# Mutating a minibinder against an Asp23/Gls24 family protein

The target is an Asp23/Gls24 family envelope stress response protein from the Terrabacteria group.

Target sequence: MSLRTSNKYGKISITDDAVAMVCSQVASECYGVVELVSRRLSDNLNRVWGKAQYGKGIKIATVDNLMFIEVFVILKHGVNIEAVKESIKECIIYTAQTFTGMRVKHCNVNVVGIRV

Starting binder: SSEEAKEFLAFLAKALKSKDKEARKAAKNALKVAEESLKNGEDPEEGMLAGARAFLDHFLEVESQKSKKGRKVFRKALRIIARFLKALRKKEKD

Backbone model:
Amino acid sequence: MSLRTSNKYGKISITDDAVAMVCSQVASECYGVVELVSRRLSDNLNRVWGKAQYGKGIKIATVDNLMFIEVFVILKHGVNIEAVKESIKECIIYTAQTFTGMRVKHCNVNVVGIRV
Amino acid sequence: SSEEAKEFLAFLAKALKSKDKEARKAAKNALKVAEESLKNGEDPEEGMLAGARAFLDHFLEVESQKSKKGRKVFRKALRIIARFLKALRKKEKD
Repeated sequence: MSLRTSNKYGKISITDDAVAMVCSQVASECYGVVELVSRRLSDNLNRVWGKAQYGKGIKIATVDNLMFIEVFVILKHGVNIEAVKESIKECIIYTAQTFTGMRVKHCNVNVVGIRV
Repeated sequence: SSEEAKEFLAFLAKALKSKDKEARKAAKNALKVAEESLKNGEDPEEGMLAGARAFLDHFLEVESQKSKKGRKVFRKALRIIARFLKALRKKEKD
């Protein structure tokens, strides 16, 4: 599914799968993140084509030219959970807006587990 | 971000020589898009982003044709693009 926007230099066209893959990579490199996880069984069944492998733990929806993003992560034991969630949220919003030219309306970071 | 932009350009130059046909095509298109963006007066960072978008879209468009080596090239590109975006964010916070 293609996301299409414009700036003064022309059109920006990018698929939401590409955006999810970049966001997943950025989040995986954030401090305190152990891994991103898929919340749906269908994502696990589709891993042969790499969708769960690249955009894992990122869900993107677009409504009225606004982006809505859900992030699903497992964090390290002992981190300040709320500080890490906010840091991930800020990184993801920046990444998505910069890469698409589109505004992010909501970004939620869901901590689904803690690992030692 | 200048260091990360150089790393992405070096990556694209290497991808032009990849044994994977689709990686070579993706790199060629990414460089063309980046050059056109810069010729239109965009900032160097925007040119690199345009190239990155073109690279990823091509890779996704031809997903079924990618080899094992092509997937490795794509994963490396993704890491480099992510580092570039993080560097841009840090620069803007300064």

All structures and binding effects here are computed predictions, not laboratory measurements.

## 1. His58Tyr and Leu85Thr

I'm tempted to drop this mutant. Would I miss a better binder?

Result: Yes, predicted binding improves, and it becomes the incumbent. In binder helix 4, Leu85 rested on target Thr98, whereas Thr85 meets target Tyr94, Thr95 and Phe99. The smaller side chain may fit this helical surface better. Position 58, in helix 3, makes no lasting contact either way, though its contribution can't be excluded.

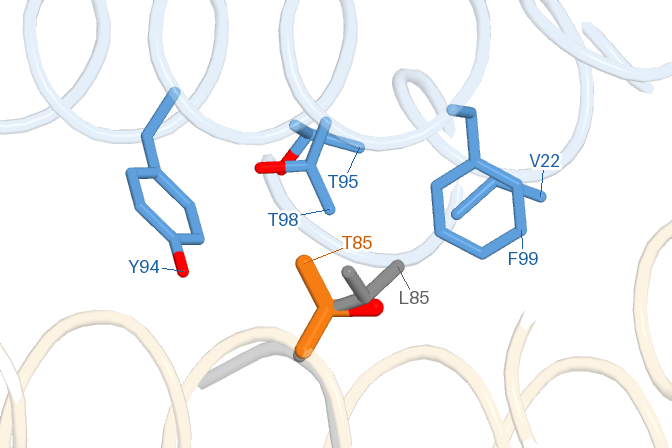
Leu85Thr near target Tyr94, Thr95, Thr98 and Phe99, with the old side chain gray, the new one orange and target residues blue. Dashes in these pictures mark polar contacts in a single prediction; the text follows the consensus of the predictions, so the two can differ.

## 2. Arg89Pro

Would you expect Arg89Pro to help engage the target?

Result: No, it should hinder engagement severely. Arg89, in helix 4, formed a salt bridge with target Glu90 and lay against Cys91 and Tyr94. Proline offers only a backbone hydrogen bond to Tyr94, and probably distorts the helix.

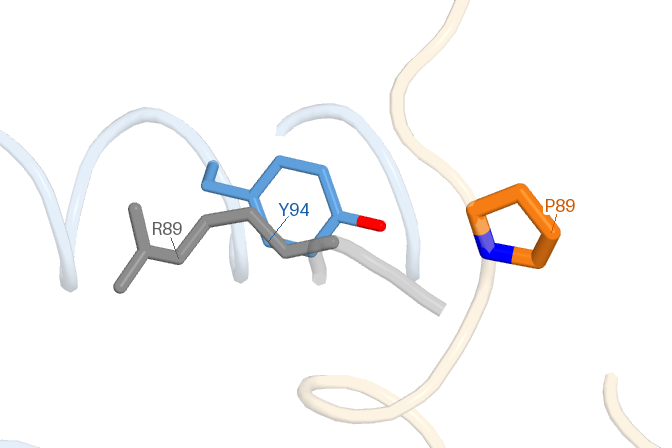
Arg89Pro beside target Tyr94, with the old binder overlaid on the new pose.

## 3. Gly41Phe and Gln65Lys

Might this mutant bind more poorly?

Result: No, binding should be similar, so the incumbent stays. Phe41, in a binder loop, leans on target Tyr9, which glycine only grazed, and Lys65 brushes target Lys51 and Tyr54. But binder Glu42 loses Tyr9 and Glu46 loses its hydrogen bond to target Asn7, so gains and losses may cancel.

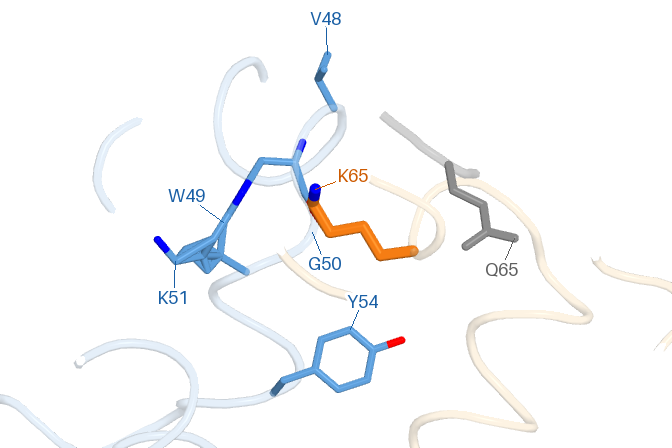
Gln65Lys near target Lys51 and Tyr54, with the old binder overlaid on the new pose.

## 4. Glu46Ile and Glu92Phe

I'm planning to introduce this pair. What happens to binding?

Result: Predicted binding falls sharply. Ile46, in helix 3, retains target Tyr9 but cannot hydrogen-bond to Asn7. Phe92, in helix 4, gives up glutamate's hydrogen bond to target Tyr94 and only skims the ring. Either polar loss could matter.

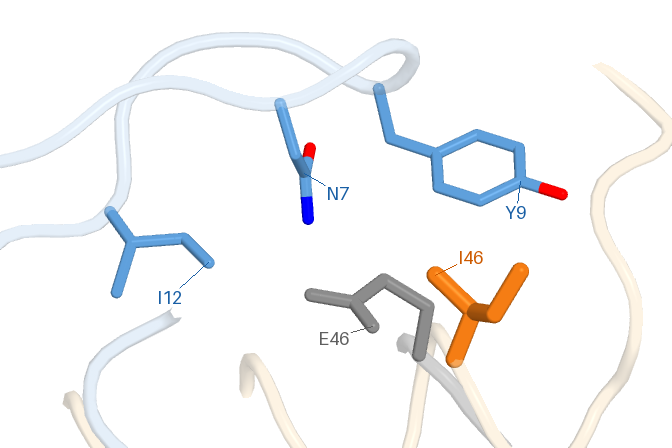
Glu46Ile near target Asn7, Tyr9 and Ile12.

## 5. Ala82Val

Would dropping Ala82Val mean missing a better binder?

Result: No, predicted binding is about the same, and we keep alanine. Both residues sit against Gln25 and Val26 on a target helix. Valine's bulk finds no new partner, and neighbouring binder Ile81 loses target Val22.

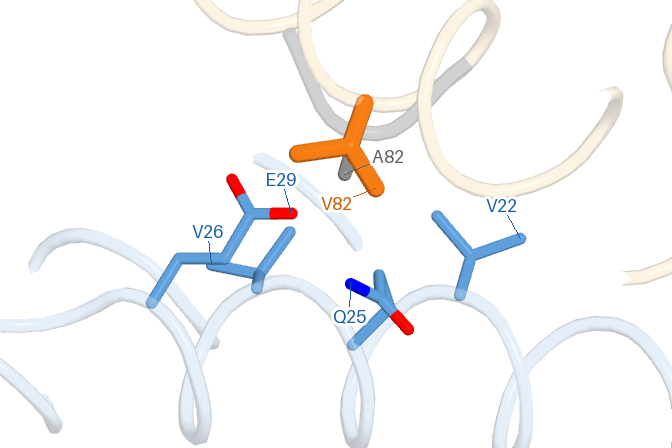
Ala82Val facing target Val22, Gln25, Val26 and Glu29.

## 6. Asp43Gln and Leu49Phe

Would you expect these mutations to help engagement?

Result: No, they should hinder it. Gln43 forfeits the hydrogen bond from the binder's loop to target Tyr9, and binder Glu46 lets go of target Asn7. Phe49, in helix 3, covers the same target Thr98 and Phe99 as leucine, apparently offering no compensation.

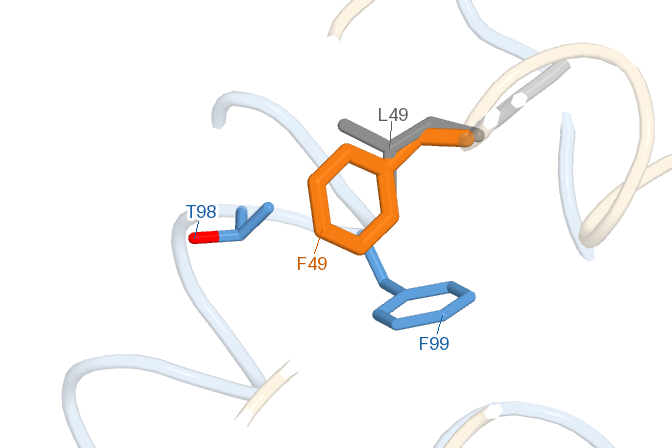
Leu49Phe beside target Thr98 and Phe99.

## 7. Arg75Phe

Might Arg75Phe bind more poorly?

Result: Yes, much poorer binding is expected. From helix 4, phenylalanine actually makes fuller contact with the target's loop residue Tyr54 than arginine did. The contacts don't explain the decline.

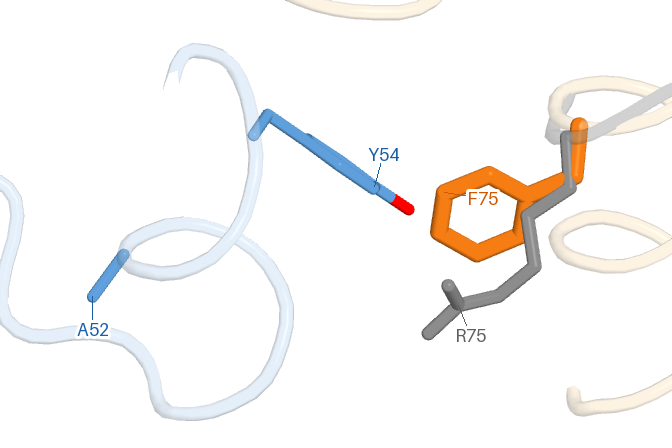
Arg75Phe near target Ala52 and Tyr54.

## 8. Glu46Tyr and Phe59Trp

What happens if I introduce these two aromatics?

Result: Predicted binding decreases steeply. Tyr46 keeps target Tyr9 but, like isoleucine, loses the Asn7 hydrogen bond. That bond also vanished harmlessly in mutant 3, so it is an incomplete explanation. Position 59 stays clear of the target, though tryptophan could crowd the binder's own fold.

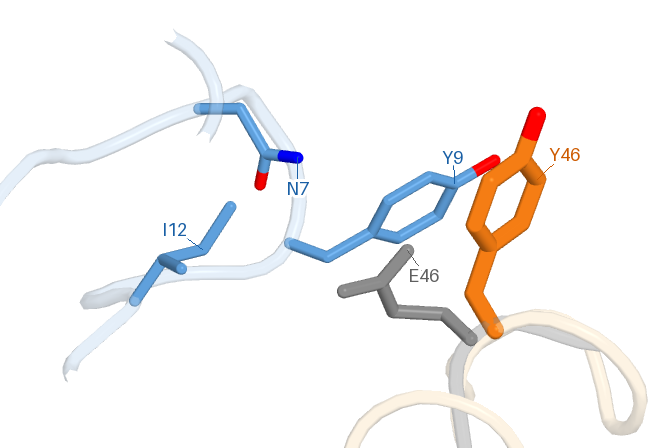
Glu46Tyr near target Asn7, Tyr9 and Ile12.

## 9. Phe74Leu and Arg89Pro

I'm tempted to skip this pair. Would I miss an improvement?

Result: No, predicted binding declines greatly. Phe74, in helix 4, lay against target Met21 and Tyr54, while leucine just grazes Met21. Pro89 again removes the salt bridge to target Glu90. Proline alone was very costly, so leucine's share is unclear.

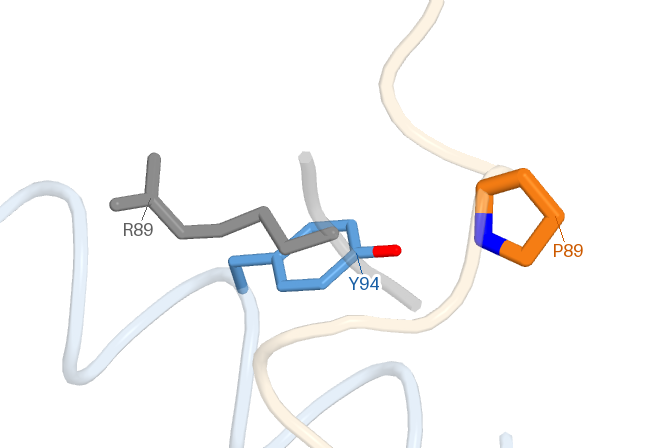
Arg89Pro beside target Tyr94, with the old binder superimposed on the new pose.

## 10. Glu63Ile and Glu92Ile

Would you expect two isoleucines to help engagement?

Result: No, they should hinder it badly, and the model cannot place the binder reliably. Glu63, in helix 3, had no persistent partner, whereas Glu92 hydrogen-bonded to target Tyr94. Isoleucine cannot make that bond, a plausible but unisolated cause.

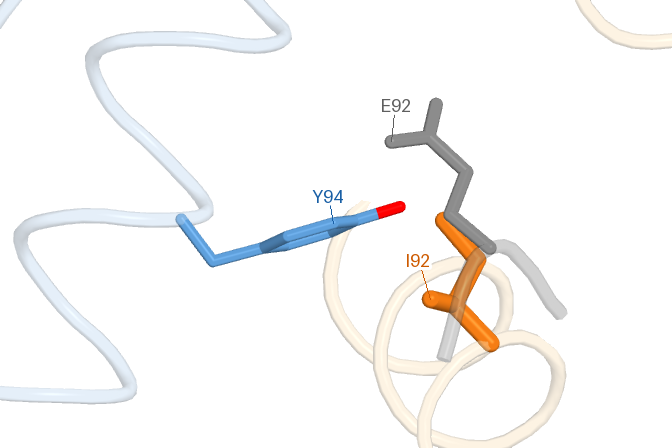
Glu92Ile beside target Tyr94.

## 11. Phe74His and Arg83Gln

Might this mutant be a weaker binder?

Result: Yes, a far weaker one is predicted. The more polar His74 abandons target Met21 and Tyr54, and Gln83 loses arginine's faint touch on target Glu29. The binder shifts, shedding hydrogen bonds to target Asn7 and Thr98. Phe74 may help anchor the pose.

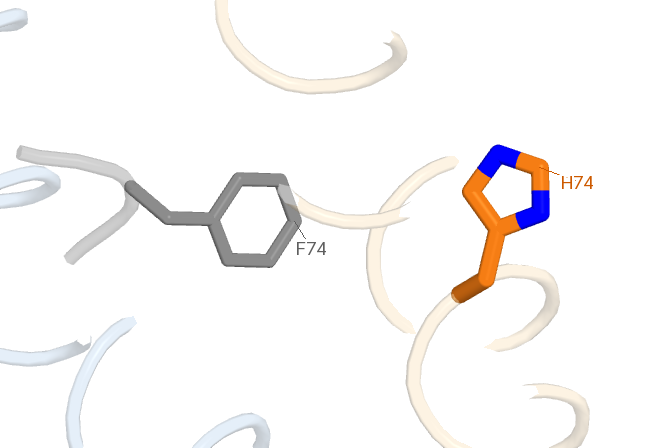
Phe74His with the old binder overlaid on the new pose and no target residue near enough to draw.

## 12. Glu63Gln

I'm planning Glu63Gln. What happens to binding?

Result: Predicted binding stays put, and so does the incumbent. Glutamine adds only a glancing contact with target Trp49. This charge seems dispensable, which turns suspicion in mutant 10 toward position 92, although isoleucine at 63 was never tried alone.

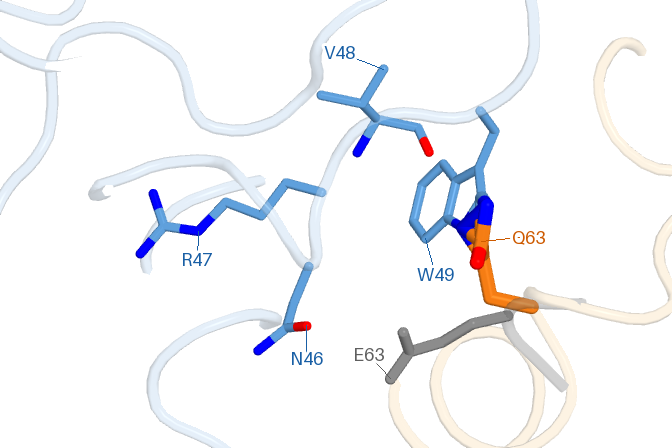
Glu63Gln near target Arg47, Val48 and Trp49.

## 13. Ile81Phe and Arg89Val

Would leaving this mutant out cost me a better binder?

Result: No, predicted binding is far worse, with no dependable placement. Ile81 nestled against target Val22 and Phe99, where a ring may be too bulky. Valine at 89 cannot pair with target Glu90. Either could be responsible.

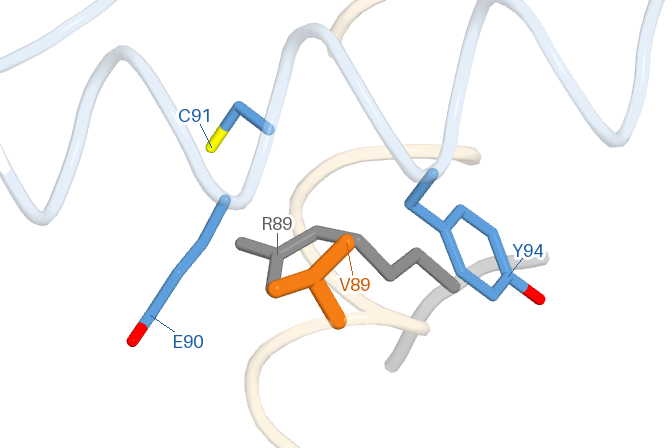
Arg89Val near target Glu90, Cys91 and Tyr94.

## 14. Arg75Phe and Leu78Gln

Would you expect this combination to help engagement?

Result: No, it should hinder it greatly, and the binder's position becomes uncertain. Leu78, in helix 4, covered target Met21, Val22, Gln25 and Tyr54, a largely hydrophobic patch unlikely to suit glutamine. However, Arg75Phe alone was already very damaging.

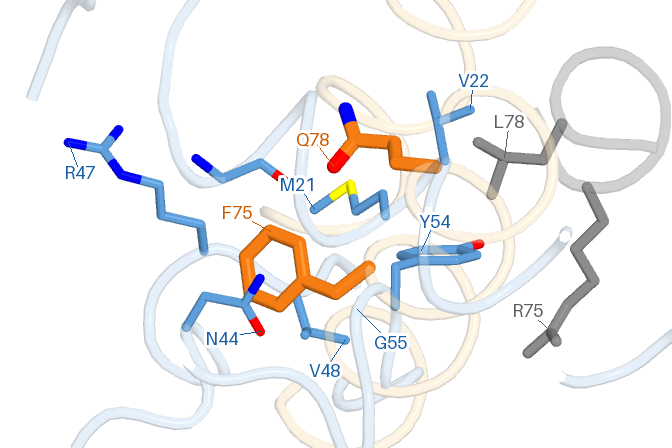
Leu78Gln and Arg75Phe near target Met21, Val22 and Tyr54, with the mutant overlaid on the earlier design's pose.

## 15. Lys86Met

Might Lys86Met bind more poorly?

Result: No, it should bind better, and it becomes the incumbent. Lys86, in helix 4, formed a salt bridge with target Glu29. Methionine instead settles against target Val26 and Cys91. Covering this nonpolar spot seems to outweigh both the ion pair and binder Phe74's lost contact with target Tyr54.

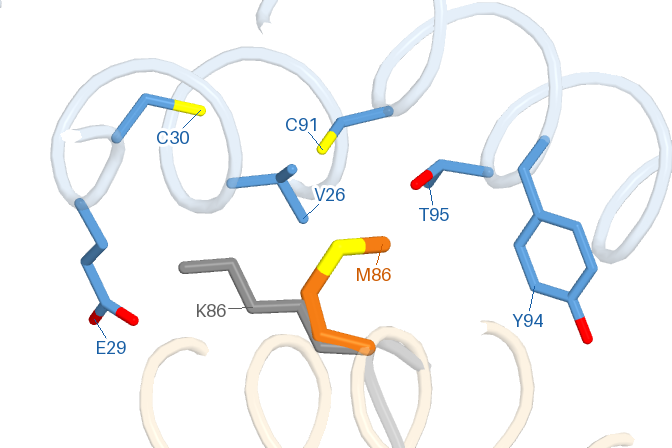
Lys86Met among target Val26, Glu29 and Cys91.

## 16. Arg53Ile

What happens if I introduce Arg53Ile?

Result: Predicted binding decreases. From helix 3, Arg53 lay along target Ile12, Ile14 and Phe99 while hydrogen-bonding to the backbone of Thr98 and Phe99. Isoleucine retains only nonpolar contact with Ile14 and Phe99, suggesting that this site rewards both length and a polar tip.

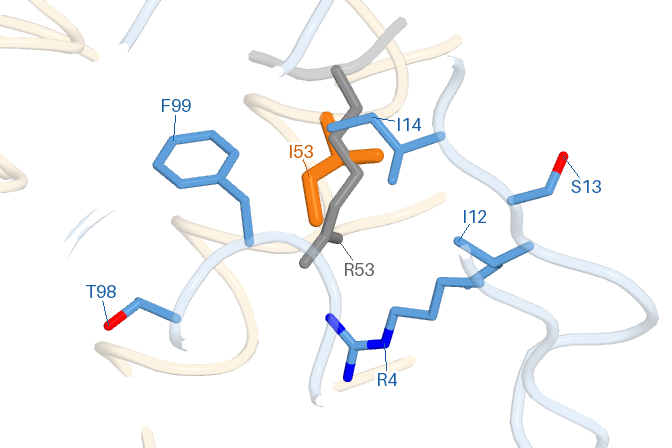
Arg53Ile near target Ile12, Ile14, Thr98 and Phe99.

## 17. Leu49Gln and Arg89Lys

I'm tempted to drop this pair. Would I miss a better binder?

Result: No, predicted binding drops sharply. Gln49 still meets target Thr98 and Phe99, but puts a polar amide against them. Lys89 stays beside target Glu90, Cys91 and Tyr94, yet loses the salt bridge despite its charge. Their effects can't be separated.

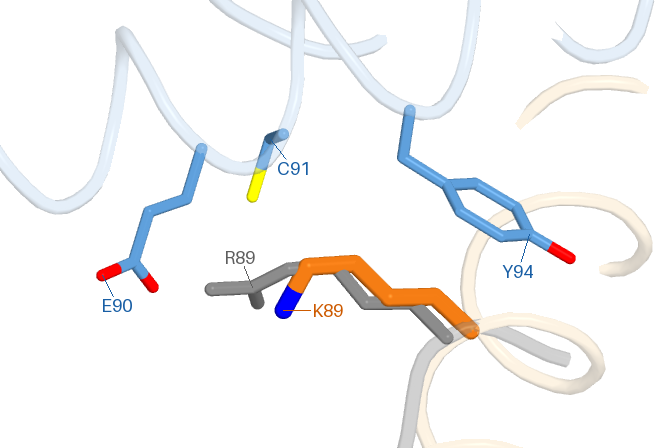
Arg89Lys near target Glu90, Cys91 and Tyr94.

## What this target wants

The best predicted design is mutant 15, carrying His58Tyr, Leu85Thr and Lys86Met.

Final binder: SSEEAKEFLAFLAKALKSKDKEARKAAKNALKVAEESLKNGEDPEEGMLAGARAFLDYFLEVESQKSKKGRKVFRKALRIIARFTMALRKKEKD

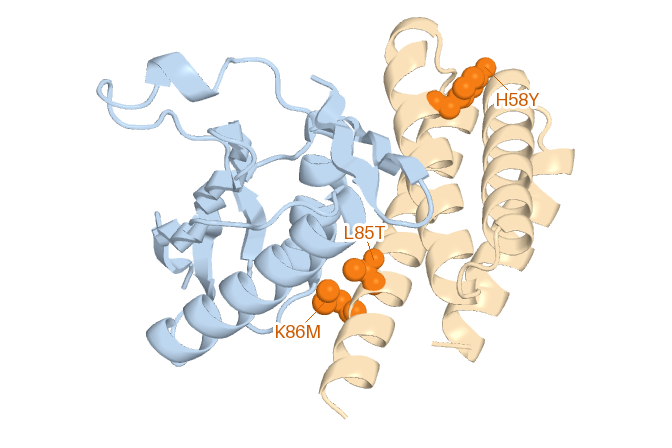
The final complex, with the target pale blue, the binder pale orange and side chains changed from the start as orange spheres.

The predictions favor a largely hydrophobic face on binder helices 3 and 4. Leu49, Ala52 and Ile81 gather around target Phe99, while Leu60, Phe74 and Leu78 cover target Met21. Methionine suits position 86, against target Val26 and Cys91. Position 82 accepts alanine or valine, and threonine looks suitable at 85, although it arrived with Tyr58.

They also favor specific polar partners: binder Arg53 for the backbone of target Thr98 and Phe99, Arg89 for target Glu90, and probably Glu92 for target Tyr94. Binder Asp57 hydrogen-bonds to target Thr15 but was never varied.

The predictions argue against proline at binder position 89, isoleucine at 53 and phenylalanine at 75. Evidence from double mutants also discourages replacing Glu46, Leu49, Phe74 or Glu92. Added hydrophobic bulk is no general remedy: it is predicted to pay at 86, where the side chain reaches new nonpolar partners, and to gain nothing at 82.